# Mutating an antibody Fv against a bacterial YCII-related domain

The binder covers a helical surface of a bacterial YCII-related domain-containing protein. Tyrosine, leucine, methionine, proline and isoleucine give this patch a largely nonpolar character, while a histidine and exposed backbone offer hydrogen bonds.

Target: MKWCILIFFVLFLATPANGGDMKKDTTQTYVYFYFMKKKPEIIKQAAPDHAKYWMSLKLDGYKGGPFADRSGGMILFKAKSKESASMTVAGDPFVIHDLIGESWLKPWVAH

Starting Fv: VH: QVQLVQSGAEVKKPGASVKVSCKAFGYTFTDGITHWVRQAPGQGLEWVGWIKPDGGKINYAQKFQGRVTMTRDTSISTAYMELSRLRSDDTAVYYCARAAGSQPIFMIWGQGTMVTVSS VL: DIQMTQSPSSVSASVGDRVTIACRASESIGILANWYQQRPGKAPQLLIYAFFFRFSGVPSRFSGSGSGTDFTLTINSLQPEDFATYYCQQAVDEPPTFGGGTKLEIK

Structure prediction before any mutation:
Amino acid sequence: MKWCILIFFVLFLATPANGGDMKKDTTQTYVYFYFMKKKPEIIKQAAPDHAKYWMSLKLDGYKGGPFADRSGGMILFKAKSKESASMTVAGDPFVIHDLIGESWLKPWVAH
Amino acid sequence: QVQLVQSGAEVKKPGASVKVSCKAFGYTFTDGITHWVRQAPGQGLEWVGWIKPDGGKINYAQKFQGRVTMTRDTSISTAYMELSRLRSDDTAVYYCARAAGSQPIFMIWGQGTMVTVSS
Amino acid sequence: DIQMTQSPSSVSASVGDRVTIACRASESIGILANWYQQRPGKAPQLLIYAFFFRFSGVPSRFSGSGSGTDFTLTINSLQPEDFATYYCQQAVDEPPTFGGGTKLEIK
């Protein structure tokens, strides 16, 4: 692909002007921040599956858990694009069973 | 209550076109992705493509490029698949299916539309 | 395209039996694979998503498991309504692709 050729060509320069070619790696940490709908019985049944889904993915940079009041949760993980991150979130049992209220998915630049 | 209802069976001659409809009930039609999957008699499942009802963006399987057109009418919550230049090996049941998000998990299926192409 | 190899193509079993159906992907799919049941003359229905998880209304006798490129559907204590064709499907890449199917017949 042309894109791959451009990466190799620009990577050779290894200077500040084109050093940003290493930044063509679009892998970023994504923050998935969500709140639950008020369906306590269904949520209780789905919570073990939600945990298993995220643990089974073995994602780089994974850290996640519920808020202390269990109104929702937050998950950090690395992904190559927002599209890839969105695809990962879309298979979450909480999403599949329509248990998510409001949610956000954002790339995060941590220092 | 959530369902997809498809148009009735069609019998066509080789070279003709067919247009199958798929009407959504019980959910917001623009929330999700409509996929089309076909099944020849006694055979397995074959993906044809998808349309996003919000915006009308499409993606077709390479095998059907140039012969398939997917459209939608959001005012009546209906997706369409048109297949042109029909041949006998296009004889199949054509299903529409809904994925709620970008992962192709087909949670809801239409009842299927039999398209018979006979010479 | 990711190829999905499903086995066996058919199996005969009795009510009460335990049946296992296998699927293999030609490349890594993580856990992003699904199982569908199709009864004769009916549309497919989702059983299992993401290797492991039963969809709403699916009886607990259905379970899924997997590791790497290999995954399975298991039906414990087979019931008369379970005689159908079963398809695996990868959900990682476009095009989504299906296994060839496993027809489960009454012995």

All structures and effects on binding here are a prediction model's presumably reasonable guesses, not measurements. HC and LC mark the binder's heavy and light chains, each numbered sequentially rather than by an antibody scheme.

At the start, CDR-H3 reaches target Met87 and Ile96. The LC, mostly through CDR-L2, covers target Asp49, Lys52, Tyr53, Ser56, Leu57, Pro93, Ile96 and His97. Each step mutates the current lead, initially this starting Fv, and is compared with it.

## Step 1: LC phenylalanine 55 to isoleucine, LC serine 56 to alanine

Predicted affinity falls sharply with these CDR-L2 mutations. In the current lead, LC Phe55 rests against target Ile96 and LC Ser56 hydrogen-bonds to target His97. Alanine lacks the hydroxyl, and isoleucine replaces a flat ring with a branched chain. The variant cannot be placed reliably, and either change could be responsible.

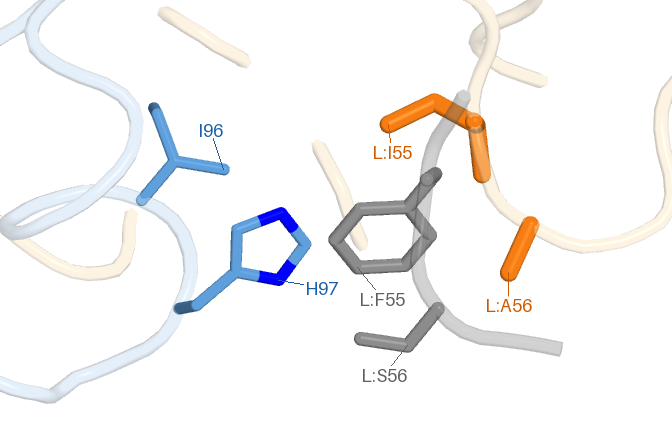
LC phenylalanine 55 to isoleucine and serine 56 to alanine, with old side chains gray, new ones orange, and target Ile96 and His97 blue. These views use one predicted model apiece and draw its polar contacts as dashes; a bond that most other predictions lack is treated as absent in the text.

## Step 2: HC glycine 101 to leucine, LC isoleucine 31 to valine

This pair is far inferior by the score. HC Gly101 only grazes target Ala90, while LC Ile31 in CDR-L1 lies against target Tyr53, Ser56 and Leu57. No dependable pose emerges. Leucine may crowd CDR-H3, or the shorter valine may leave a gap.

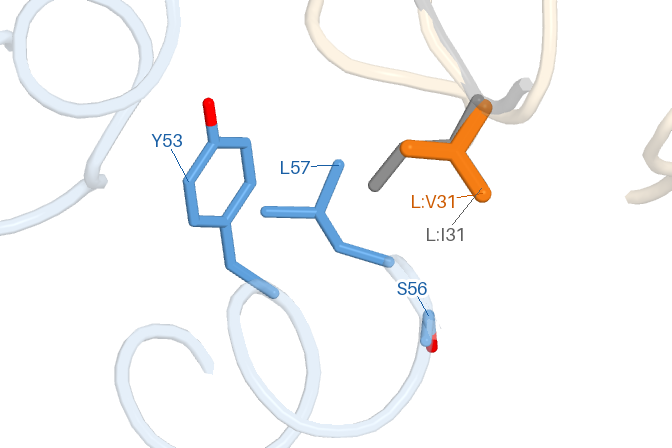
LC isoleucine 31 to valine, overlaid on the earlier pose beside target Tyr53, Ser56 and Leu57.

## Step 3: LC isoleucine 31 to tryptophan, LC phenylalanine 52 to tryptophan

The two tryptophans are predicted to be very harmful. They replace LC Ile31, by target Tyr53, and LC Phe52, which leans on target Lys52. The binding mode becomes uncertain, perhaps because there is too little room for one or both indole rings.

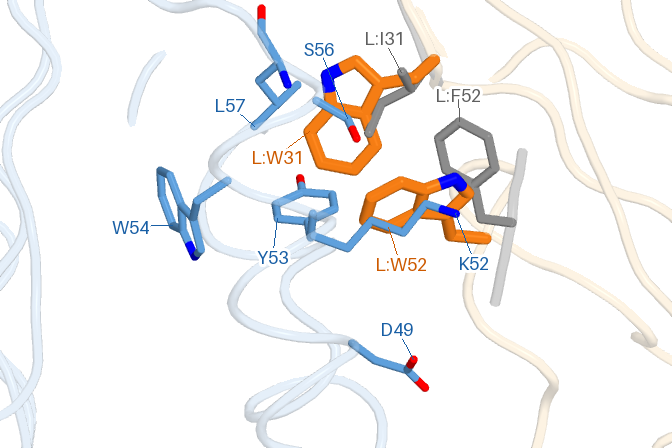
LC isoleucine 31 and phenylalanine 52 to tryptophan, overlaid on the earlier pose near target Lys52, Tyr53, Ser56 and Leu57.

## Step 4: HC glutamine 103 to lysine, LC tyrosine 49 to serine

The modelled interface deteriorates severely. HC Gln103 ordinarily lies against target Met87 and hydrogen-bonds to its backbone. LC Tyr49, a framework residue, covers target Pro93 and Ile96 and hydrogen-bonds to target His97. Serine lacks that reach, and lysine exchanges a neutral amide for a charge, so either might explain the absence of a settled pose.

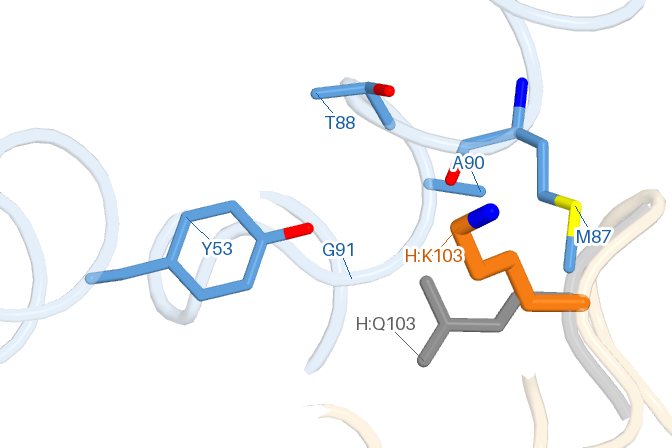
HC glutamine 103 to lysine, overlaid on the earlier pose near target Tyr53, Met87 and Ala90.

## Step 5: HC glutamine 103 to serine

The predicted effect of this single mutation is negative. HC Ser103 meets target Ala90 but gives up glutamine's packing and backbone hydrogen bond at target Met87. Neighbouring HC Ser102 also loses its bond to that backbone. The new contact apparently does not compensate.

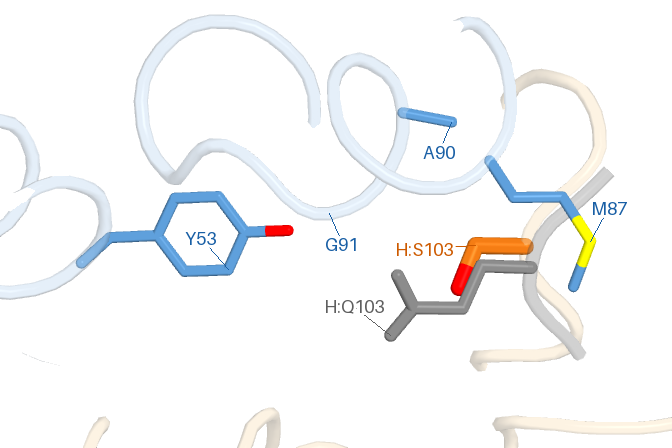
HC glutamine 103 to serine, with target Tyr53, Met87, Ala90 and Gly91.

## Step 6: LC phenylalanine 52 to glutamate, LC phenylalanine 53 to tyrosine

Predicted affinity falls steeply. In the current lead, LC Phe52 contacts target Lys52, and LC Phe53 nestles among target Asp49, Lys52, Tyr53 and Pro93. Glutamate could in principle pair with the lysine, but no credible complex forms. The cost may come from losing one ring or from forcing a hydroxyl in with the other.

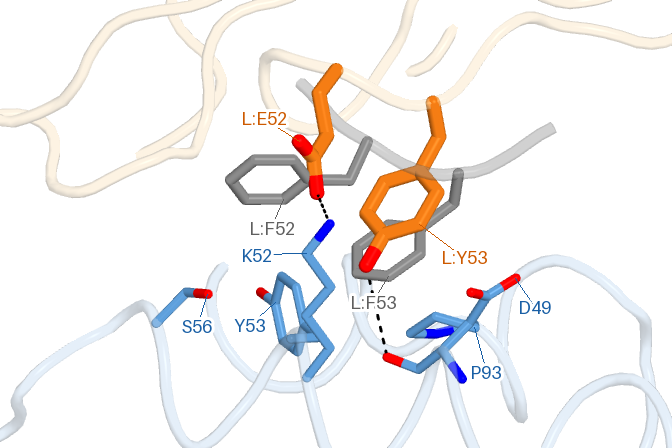
LC phenylalanine 52 to glutamate and phenylalanine 53 to tyrosine, with target Asp49, Lys52, Tyr53 and Pro93.

## Step 7: HC glycine 101 to glutamine, LC alanine 50 to leucine

By the score, this variant is greatly inferior. Both mutations enlarge small residues near the target: HC Gly101 by target Ala90, and LC Ala50 directly against target Tyr53. Crowding is a plausible cause, though there is no trustworthy pose to show where.

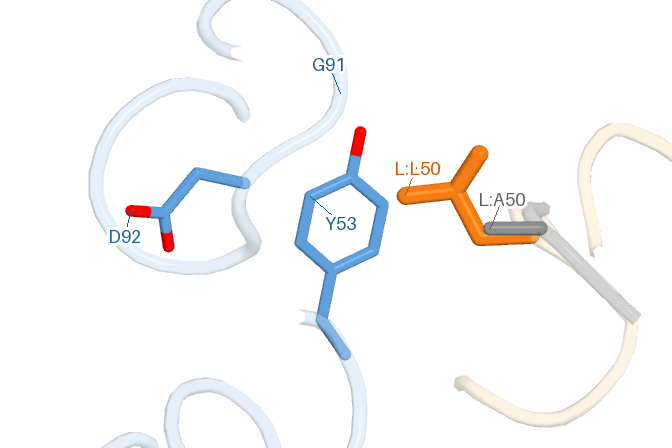
LC alanine 50 to leucine, overlaid on the earlier pose near target Tyr53, Gly91 and Asp92.

## Step 8: HC proline 104 to arginine

This mutation is predicted to be strongly harmful. HC Pro104 has no consistent target contact, yet with arginine here the Fv finds no reliable placement. Proline restricts the backbone, so the exchange may disturb how CDR-H3 presents the adjacent residues.

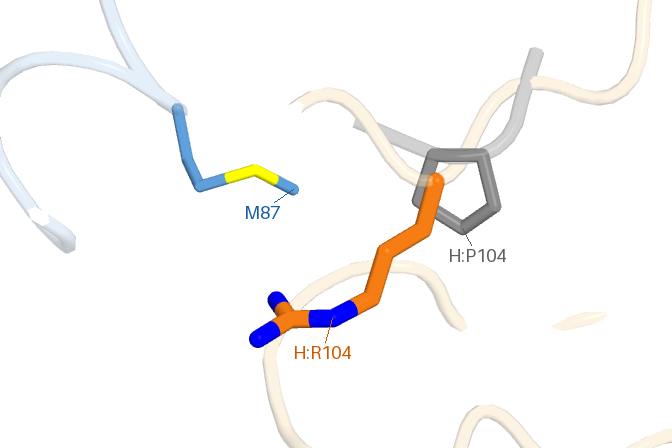
HC proline 104 to arginine, with target Met87.

## Step 9: LC valine 92 to tyrosine

Predicted affinity rises, and the variant becomes the current lead. This CDR-L3 position is at the edge of the interface, where valine and tyrosine alike only brush target Met87. The contacts do not explain the gain.

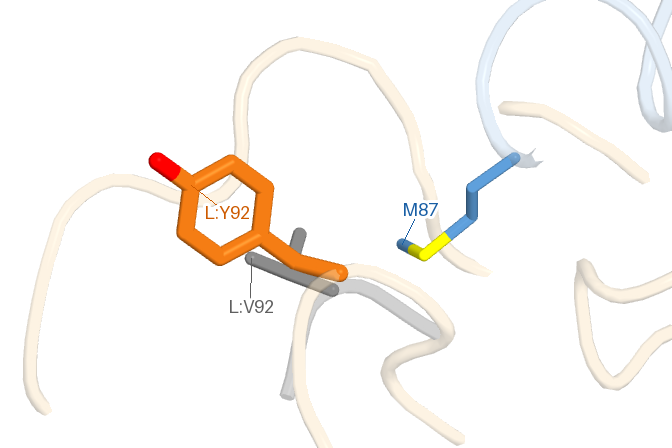
LC valine 92 to tyrosine, with target Met87.

## Step 10: HC glutamine 103 to serine

Repeated with LC Tyr92 present, this mutation is inferior by the score. Serine again trades glutamine's hydrogen bond and packing at target Met87 for contact with target Ala90. In this loop, the longer side chain seems to be the better fit.

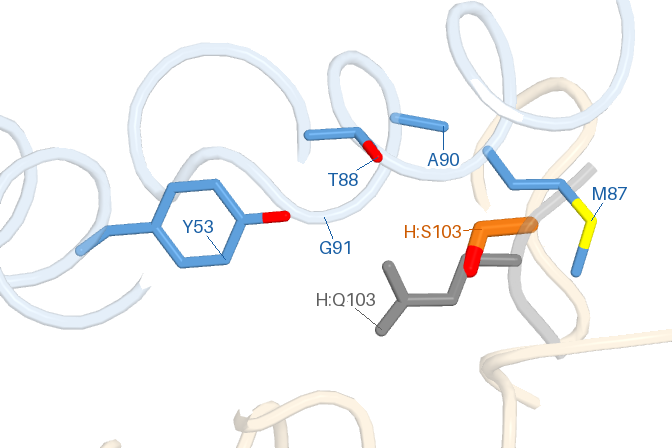
HC glutamine 103 to serine, with target Tyr53, Met87, Thr88 and Ala90.

## Step 11: HC glycine 101 to tyrosine, LC isoleucine 31 to valine

The predicted effect is strongly negative, and the pose is unresolved. A large ring replaces glycine near target Ala90, while valine shortens the side chain facing target Tyr53, Ser56 and Leu57. All three replacements of HC Gly101 have fared badly, but each came with an LC mutation, so glycine's own importance is unproven.

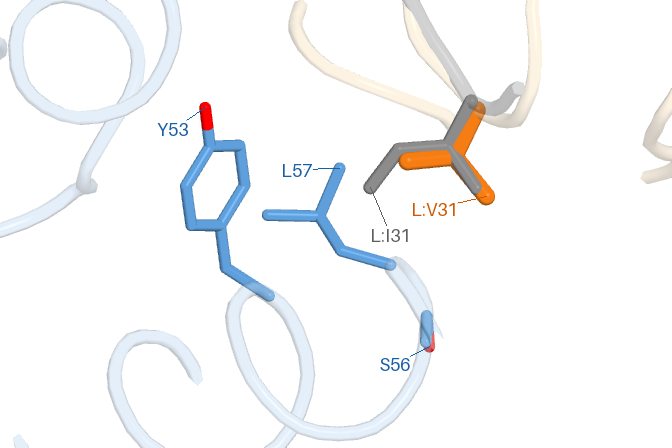
LC isoleucine 31 to valine, superimposed on the earlier pose with target Tyr53, Ser56 and Leu57.

## Step 12: HC aspartate 31 to arginine, LC phenylalanine 51 to alanine

The pair is superior by the score and joins LC Tyr92 in the current lead. One mutation reverses a charge in CDR-H1, and the other removes a ring from CDR-L2. Neither position keeps contact with the target before or after, so the gain is unexplained and cannot be assigned to either.

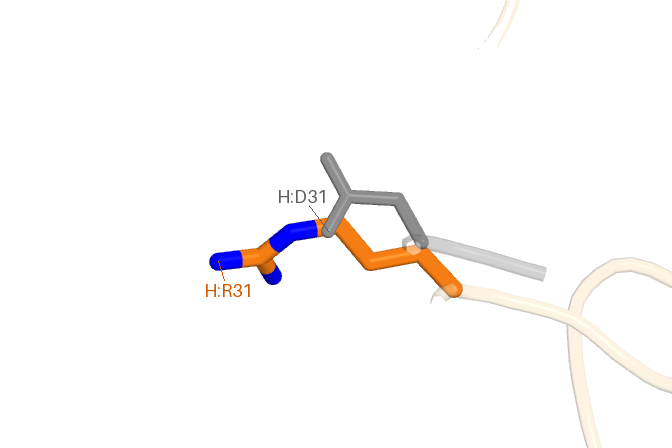
HC aspartate 31 to arginine, with no target residue near enough to draw.

## Step 13: HC proline 104 to arginine

With this mutation in the updated lead, the modelled interface deteriorates markedly. HC Arg104 only skims target Met87, while its neighbours lose their hold. HC Ser102 no longer hydrogen-bonds to the target Met87 backbone, HC Gln103 loses a hydrogen bond it makes to target Tyr53 in the current lead, and HC Ile105 leaves target Ile96. This suggests a shift in CDR-H3.

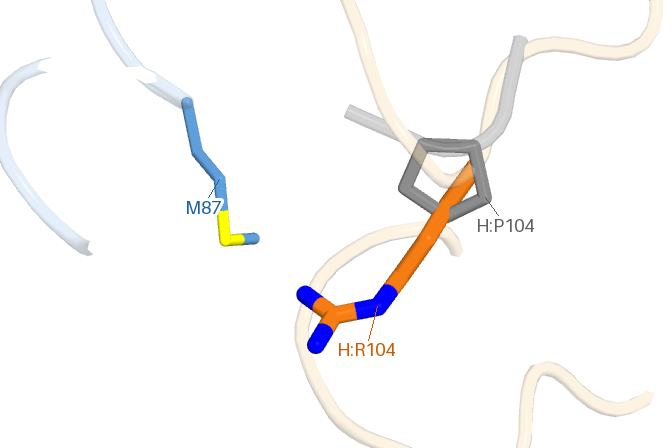
HC proline 104 to arginine, beside target Met87.

## Step 14: HC methionine 107 to arginine, LC phenylalanine 55 to serine

Together these are predicted to be very harmful. Both original side chains press against target Ile96. HC Arg107 keeps that contact and adds a hydrogen bond to the isoleucine's backbone, but LC Ser55 makes no lasting contact. The missing ring, or a charge beside a nonpolar residue, may outweigh the new bond.

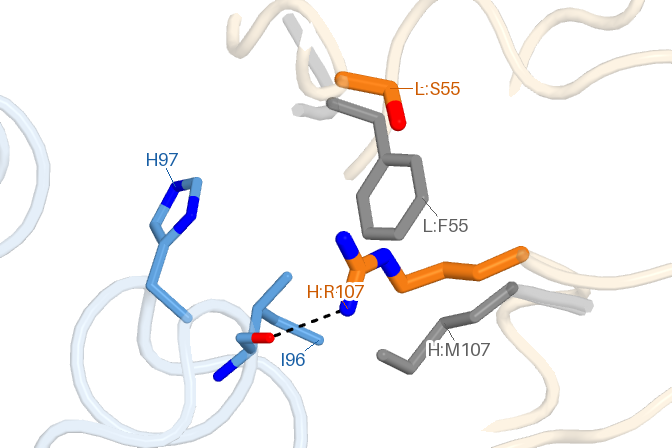
HC methionine 107 to arginine and LC phenylalanine 55 to serine, with target Ile96 and His97.

## Step 15: HC methionine 107 to threonine

This mutation is predicted to be harmless, but brings no clear gain and is not kept. The shorter threonine loses methionine's contact with target Ile96, which therefore seems dispensable. Whether arginine is tolerated here remains open.

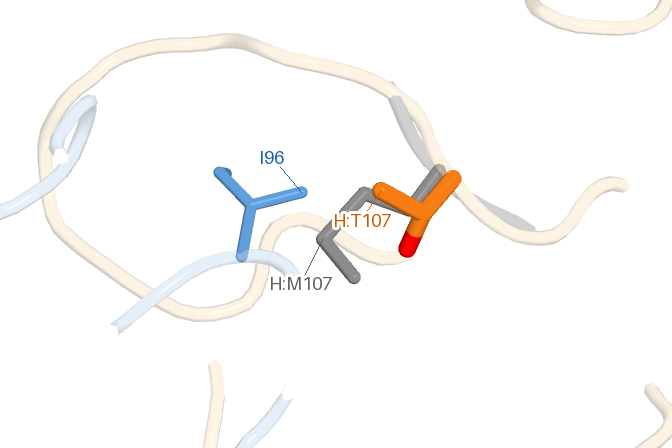
HC methionine 107 to threonine, with target Ile96.

## Step 16: LC isoleucine 31 to glutamate, LC phenylalanine 53 to isoleucine

Predicted affinity falls a long way, and the Fv adopts another pose. Both original residues contact target Tyr53. Now LC Glu31 forms a salt bridge with target Lys80, and LC Ile53 sits against target Leu57 and Thr88. A new ion pair appears to be poor compensation for the original nonpolar fit.

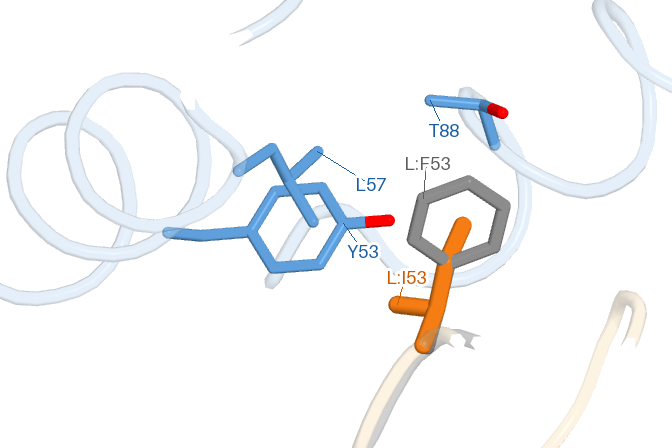
LC phenylalanine 53 to isoleucine, with the earlier binder overlaid on the variant's pose near target Tyr53, Leu57 and Thr88.

## Step 17: HC glutamine 103 to serine, HC proline 104 to arginine

The modelled interface improves, and both mutations enter the current lead. HC Ser103 contacts target Ala90 in place of glutamine's interactions with target Tyr53 and Met87. HC Arg104 only grazes target Met87, and HC Ile105 leaves target Ile96. Unlike in step 13, HC Ser102 keeps its hydrogen bond to the target Met87 backbone, and it also rests against that residue.

Each mutation alone is predicted to be harmful, although serine alone was tried only on earlier leads. The contacts do not fully explain the reversal. Perhaps the smaller serine lets a loop without proline settle in a way that glutamine obstructs.

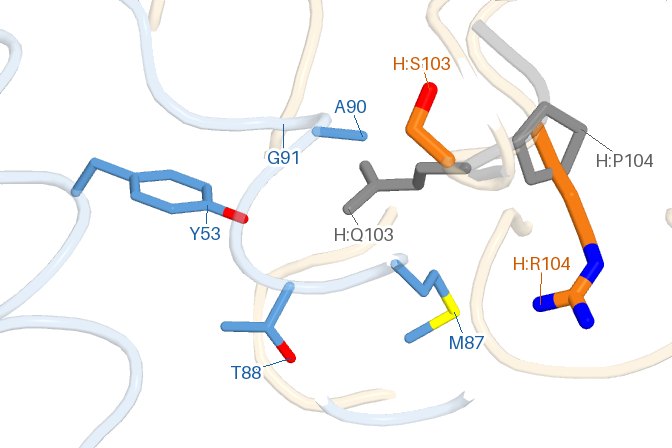
HC glutamine 103 to serine and proline 104 to arginine, with target Tyr53, Met87, Thr88, Ala90 and Gly91.

## The resulting design

Best design overall: VH: QVQLVQSGAEVKKPGASVKVSCKAFGYTFTRGITHWVRQAPGQGLEWVGWIKPDGGKINYAQKFQGRVTMTRDTSISTAYMELSRLRSDDTAVYYCARAAGSSRIFMIWGQGTMVTVSS VL: DIQMTQSPSSVSASVGDRVTIACRASESIGILANWYQQRPGKAPQLLIYAAFFRFSGVPSRFSGSGSGTDFTLTINSLQPEDFATYYCQQAYDEPPTFGGGTKLEIK

It carries HC aspartate 31 to arginine, HC glutamine 103 to serine, HC proline 104 to arginine, LC phenylalanine 51 to alanine and LC valine 92 to tyrosine. It is far superior to the start by the score, and its interface is modelled with confidence.

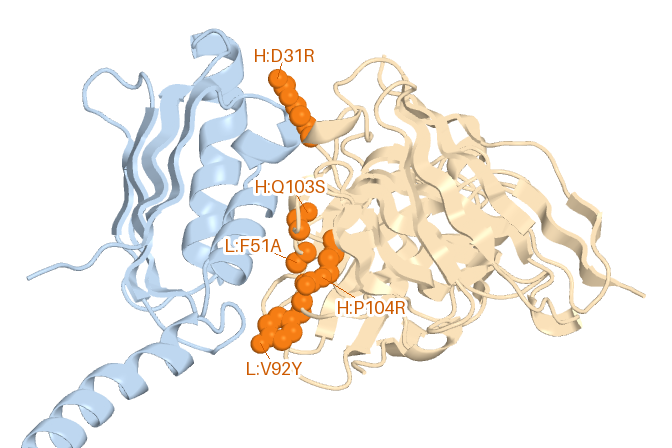
The whole final complex, with the target pale blue, the binder pale orange and side chains that differ from the start as orange spheres.

## What this target wants from a binder

The predictions favor a closely fitted, largely nonpolar LC surface. Around target Lys52 and Tyr53, this means branched LC Ile31, small LC Ala50, and the rings of LC Phe52 and Phe53. Around target Pro93, Ile96 and His97, it means aromatic LC Tyr49 and Phe55, with hydrogen bonds from LC Tyr49 and Ser56. Every variant altering these residues is predicted to be much worse, though all were double mutations, so individual requirements are inferred.

In CDR-H3, the predictions favor HC Ser102 bonded to the target Met87 backbone and, tentatively, glycine at HC 101. HC 103 and 104 are best chosen together: glutamine suits a following proline, but serine with arginine does best. HC 107 accepts methionine or threonine. Outside the main contacts, LC Tyr92 is favored, as is HC Arg31 together with LC Ala51.

The predictions argue against adding bulk or charge to the LC contact surface, removing its aromatic rings, or trading its packing for a single new hydrogen bond or salt bridge.